Interviewer: The target is a YopX protein domain-containing protein from Bacteroidota.

Target sequence: MHPRIKNILENYTYPIIKSITYPNGDMLVLEGQWIKEKYHLRILCQSTLDSYFSYNEEDYVSNLYPKIMVKNAQYKIYGGECSWEGDGFIYIINKEKGKLLWFLFLDNSEYFKEAYFEDTNHIIARSELNLQLRIPINAPEKLTITK

Starting minibinder: MRRRRYGKFRYVIAVPNPKHGVRILVSYLSEAIAQGASEEELEEIVENFKEKYKKMLKKLEEEEKQ

Designer: All structures and binding changes here are computed predictions, unconfirmed by measurement.

Interviewer: What do Arg10Asp and Ala14Ser do to the binder?

Designer: They are predicted to impair binding greatly, leaving no reliable pose. Binder Arg10 originally forms salt bridges with target Asp87 and Asp107, so an aspartate may be repelled. Serine also adds polarity where alanine rests against target Ile17 and Tyr52. The start remains the running best.

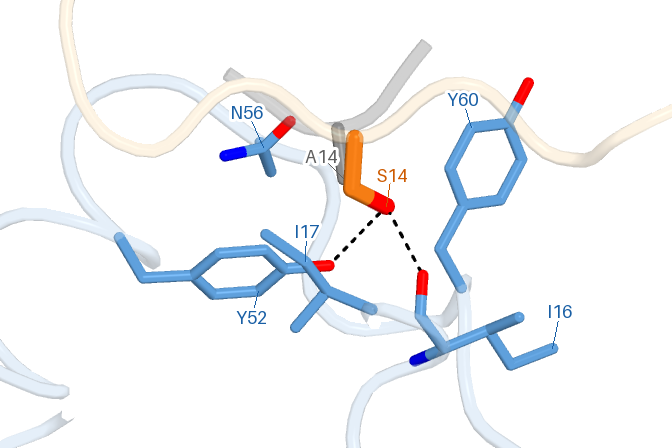
Ala14Ser near target Ile17 and Tyr52, with the old side chain gray, the new one orange and target residues blue. In every panel, a dashed line is a polar contact in that particular model; the text goes by what most predictions agree on, which may be fewer bonds.

Interviewer: How about Tyr28Lys with Gln35Asn?

Designer: Expected affinity is about the same, so neither is kept. The original side chains only graze target Ile16 and Trp34, and their replacements engage little.

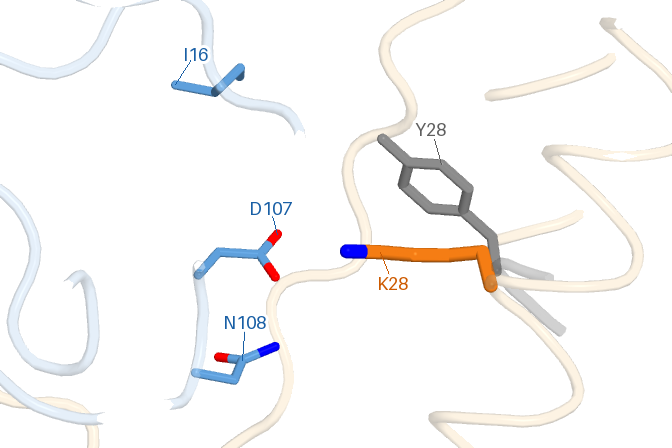
Tyr28Lys near target Ile16, Asp107 and Asn108.

Interviewer: And Val12Arg with Ser30Lys?

Designer: This candidate is predicted to bind far better and becomes the running best. Binder Arg12 keeps valine's contacts with target Tyr60 and adds salt bridges to target Glu57 and Asp59. Binder Lys30 pairs with target Glu31, where serine only brushed target Gln33. Both plausibly help by meeting acidic surface with positive charge.

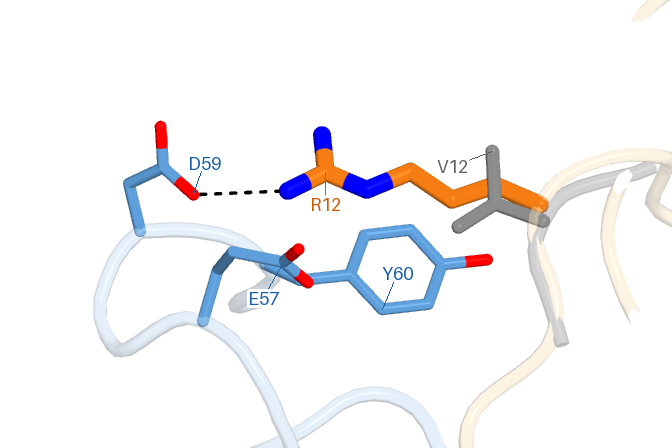
Val12Arg beside target Glu57, Asp59 and Tyr60.

Interviewer: What follows from Asn17Asp and Met56Ala?

Designer: The pair is predicted to stabilize the complex and joins the running best. Binder position 17 stays in light contact, and alanine still touches target Tyr55, as methionine did. Meanwhile binder Arg12 trades target Glu57 and Asp59 for Asp87, settling against target Ile16 and Trp84. Neither replacement can be credited alone.

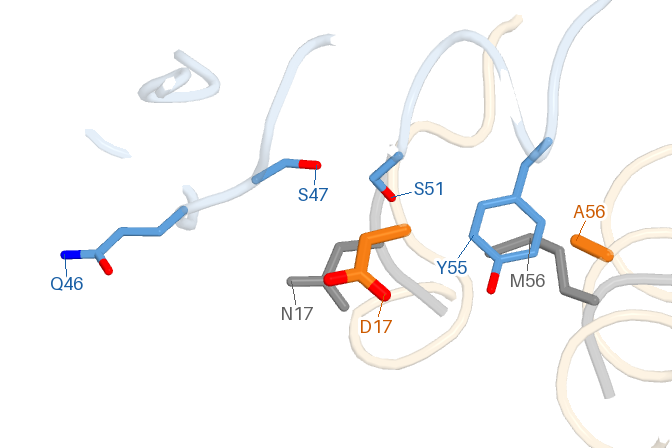
Asn17Asp and Met56Ala with target Gln46, Ser47, Ser51 and Tyr55.

Interviewer: What about Pro18Tyr and His20Phe?

Designer: By the model, this candidate is far less likely to bind, and it is dropped. The positions still touch target Tyr55 and Cys45, respectively, so their contacts don't explain it. Losing proline's rigidity may alter the binder's loop.

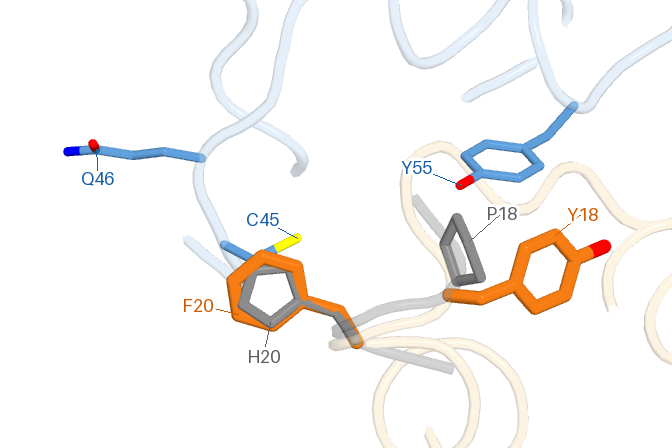
Pro18Tyr and His20Phe near target Cys45, Gln46 and Tyr55.

Interviewer: And Arg2Lys with His20Asn?

Designer: Predicted binding is essentially unchanged, and the running best stays. Asparagine preserves histidine's contact with target Cys45. Lysine loses arginine's salt bridge to target Glu85, suggesting that this bridge is dispensable here.

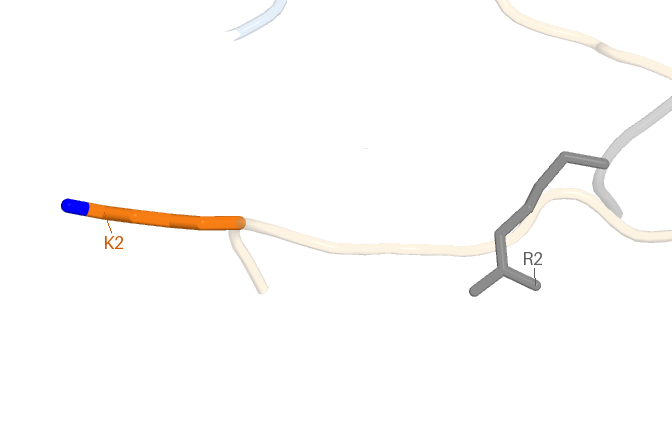
Arg2Lys, with the old binder laid onto the new pose.

Interviewer: How do Val15Asn and Asp17Leu fare?

Designer: They are expected to reduce affinity sharply and are discarded. Binder Val15 had a backbone hydrogen bond to target Asn56, and Asp17 lay near the target's polar Gln46, Ser47 and Ser51. Leucine may suit those surroundings poorly, but no dependable pose emerges to show it.

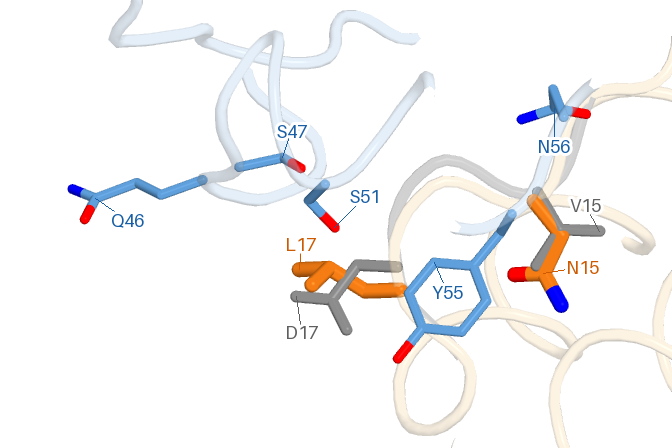
Val15Asn and Asp17Leu near target Gln46, Ser47, Ser51 and Asn56.

Interviewer: What happens with Asp17Ser and Glu63Trp?

Designer: The candidate is predicted to bind worse and is set aside. In the binder's second helix, tryptophan loses glutamate's hydrogen bond to target Tyr55. The pose shifts, and binder Pro16 loses its backbone hydrogen bonds to target Ser47 and Ser51. Either loss could matter.

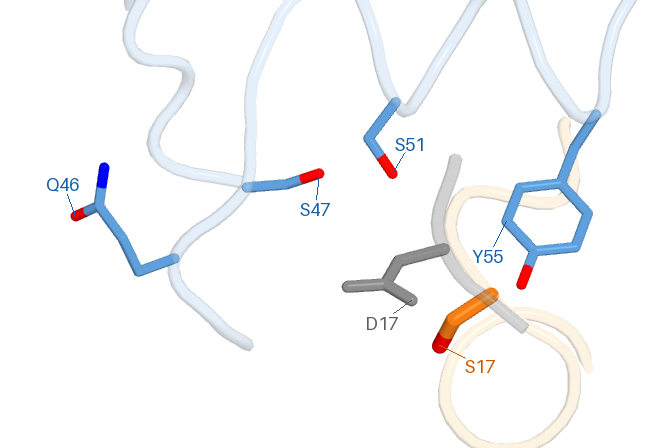
Asp17Ser beside target Gln46, Ser47, Ser51 and Tyr55.

Interviewer: And Ala14Val with Pro18Phe?

Designer: Binding becomes far less likely, by the model, so neither is retained. No trustworthy pose remains. Binder Ala14 had nestled against target Tyr52 and Tyr60, where branched valine may not fit, though losing the proline beside target Tyr55 could also be responsible.

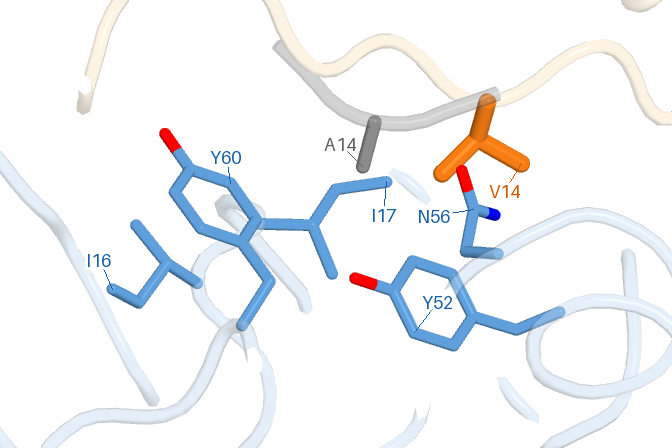
Ala14Val among target Ile17, Tyr52 and Tyr60.

Interviewer: What do His20Thr and Glu31Lys give?

Designer: They are predicted to destabilize the complex severely and are rejected. The binder's placement becomes uncertain. Its Glu31 had a salt bridge to target Lys18 and a hydrogen bond to target Asn108, so charge reversal plausibly hurts, despite the nearby target Asp107. Threonine's share, beside target Cys45, is unknown.

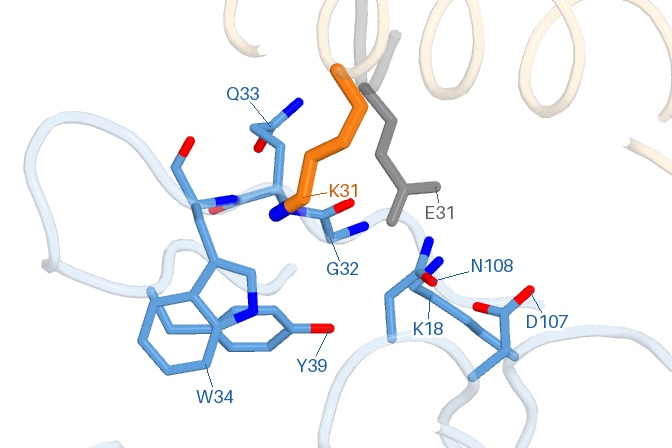
Glu31Lys laid onto the earlier design's pose, near target Lys18, Asp107 and Asn108.

Interviewer: How about Tyr28Ser and Ala34Met?

Designer: These are expected to reduce affinity, so the running best holds. Methionine turns a faint contact with target Ile35 into a fuller one, but serine loses tyrosine's light touch on target Ile16 and Ile17. Nearby, binder Ser27 stops leaning on target Leu44, which may mean that the first helix sits less snugly.

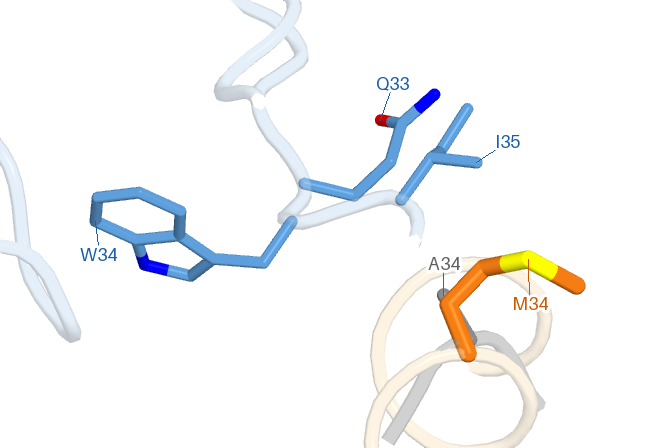
Ala34Met beside target Gln33, Trp34 and Ile35.

Interviewer: And Arg12Asp with Pro18Asp?

Designer: This candidate is predicted to bind far worse and goes no further. The pose moves, and binder position 12 gives up target Ile16, Trp84 and Asp87 for Tyr60. Binder Asp18 still meets target Tyr55. Added negative charge probably suits this acidic surface badly, although proline is lost too.

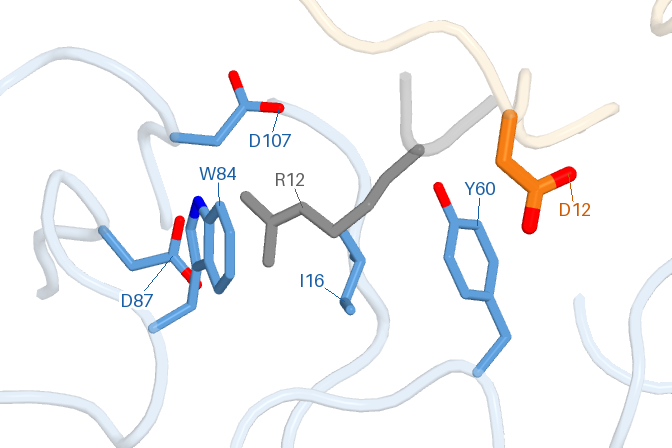
Arg12Asp with target Ile16, Tyr60, Trp84 and Asp87.

Interviewer: What comes of Arg23Ala and Ser27Asp?

Designer: They are predicted to impair binding heavily and are not kept. Alanine loses arginine's hydrogen bond to the backbone of target Leu44. In a shifted pose, aspartate gains a salt bridge to target Lys18 but lies beside target Glu31, formerly serine's hydrogen-bond partner. Repulsion there may offset the gain.

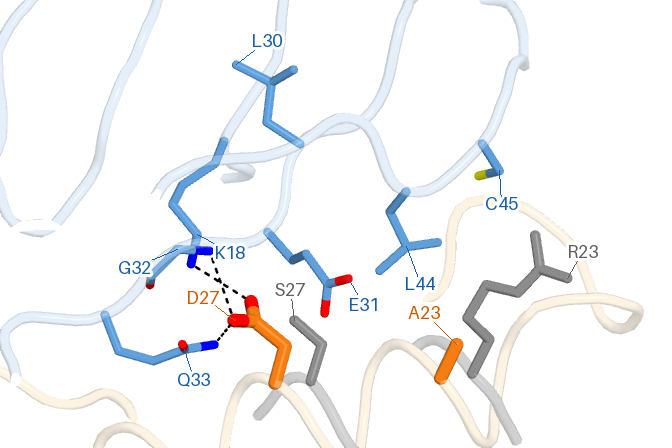
Arg23Ala and Ser27Asp near target Lys18, Glu31 and Leu44.

Interviewer: What about Ile13Met and Ala34Pro?

Designer: The model makes this candidate less likely to bind, so it is passed over. Methionine retains the backbone hydrogen bond to target Tyr60, and proline gains contact with target Trp34. However, proline cannot donate a backbone hydrogen bond and may disturb the binder's first helix.

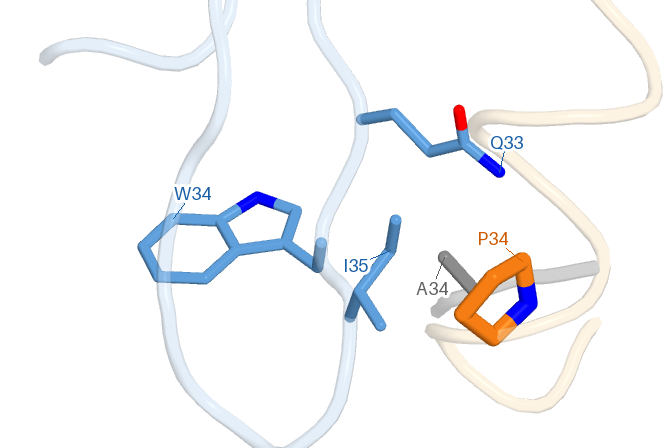
Ala34Pro beside target Gln33, Trp34 and Ile35.

Interviewer: And Arg12Tyr with Pro18Tyr?

Designer: The pair is predicted to destabilize the complex and is left out. The binder shifts, its Tyr12 lying against target Tyr60 without arginine's salt bridge to target Asp87, while its Tyr18 only skims target Tyr55. These rings apparently fail to replace the lost charge and shape.

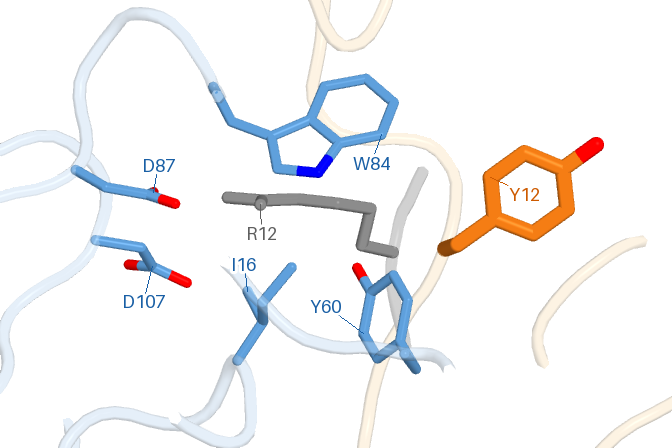
Arg12Tyr with target Tyr60, Trp84 and Asp87.

Interviewer: How does Pro18Tyr fare with Ala56Leu?

Designer: Predicted binding is worse, and neither is adopted. Leucine keeps alanine's contact with target Tyr55, but the new tyrosine hardly reaches that ring. As the pose shifts, binder Pro16 and Arg23 lose hydrogen bonds to target Ser47 and Leu44, respectively, possibly reflecting a reshaped loop.

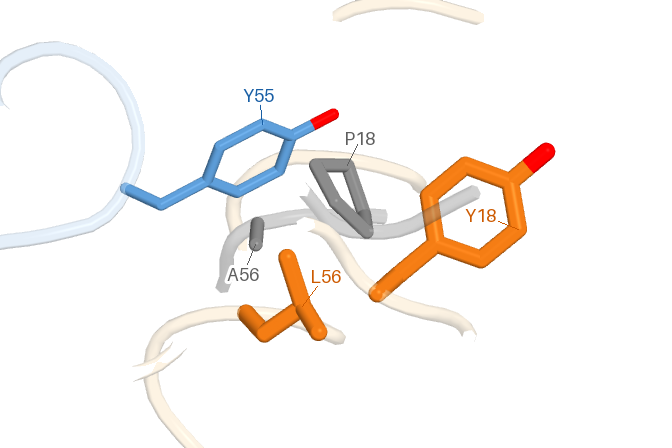
Pro18Tyr and Ala56Leu around target Tyr55.

Interviewer: What do Arg2Ala and Lys52Ala do?

Designer: They are expected to reduce affinity greatly, so the running best stands. Binder position 2 loses its salt bridge to target Glu85, and position 52 its faint contact with target Tyr60. The Arg2Lys candidate loses that bridge without a predicted cost, so reduced positive charge is a likelier explanation.

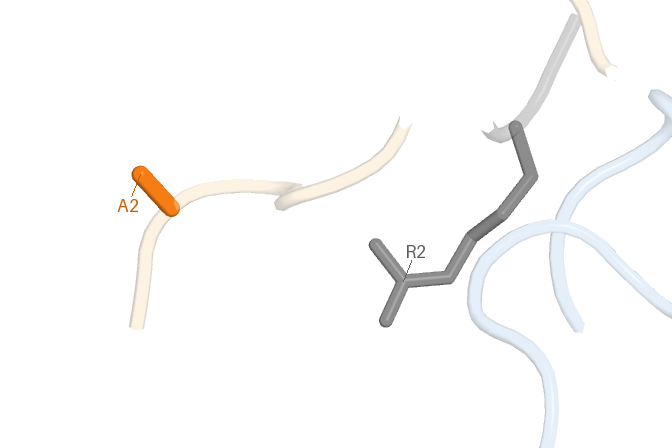
Arg2Ala, with the old binder laid onto the new pose.

Interviewer: Which design comes out best overall?

Designer: The one carrying Val12Arg, Ser30Lys, Asn17Asp and Met56Ala, which is predicted to bind far better than the start, with a confidently modelled interface.

Its sequence: MRRRRYGKFRYRIAVPDPKHGVRILVSYLKEAIAQGASEEELEEIVENFKEKYKKALKKLEEEEKQ

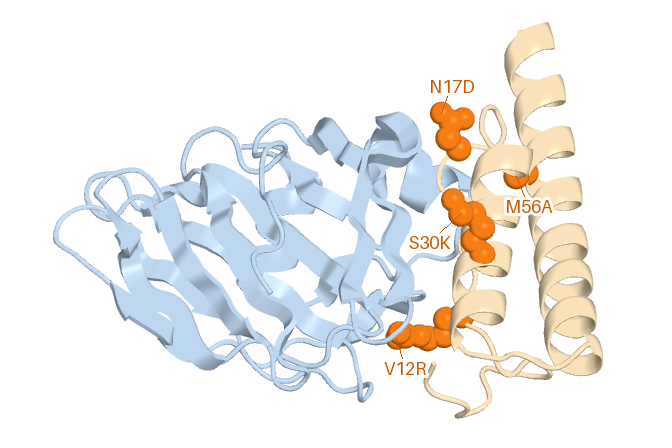
The whole final complex, target pale blue and binder pale orange, with side chains that differ from the start as orange spheres.

Interviewer: What does this target want from a binder?

Designer: The predictions favor positive charge facing its acidic surface, though paired replacements make each position's role an inference. That means binder Arg12 against target Trp84 and Asp87, binder Lys30 beside target Glu31, and basic residues at binder positions 2, 10 and 52.

In the binder's loop, they favor small Ala14 against target Tyr52 and Tyr60, Pro18 against target Tyr55, and backbone hydrogen bonds from positions 13, 15 and 16. In its first helix, Arg23 bonds to target Leu44, neutral Ser27 to target Glu31, and acidic Glu31 to target Lys18. Its second helix surrounds target Tyr55 with Ala56, Lys59 and Glu63.

The predictions disfavor candidates with aspartate at binder positions 10, 12 or 27, lysine at 31, proline at 34, or any of the tested replacements for Pro18.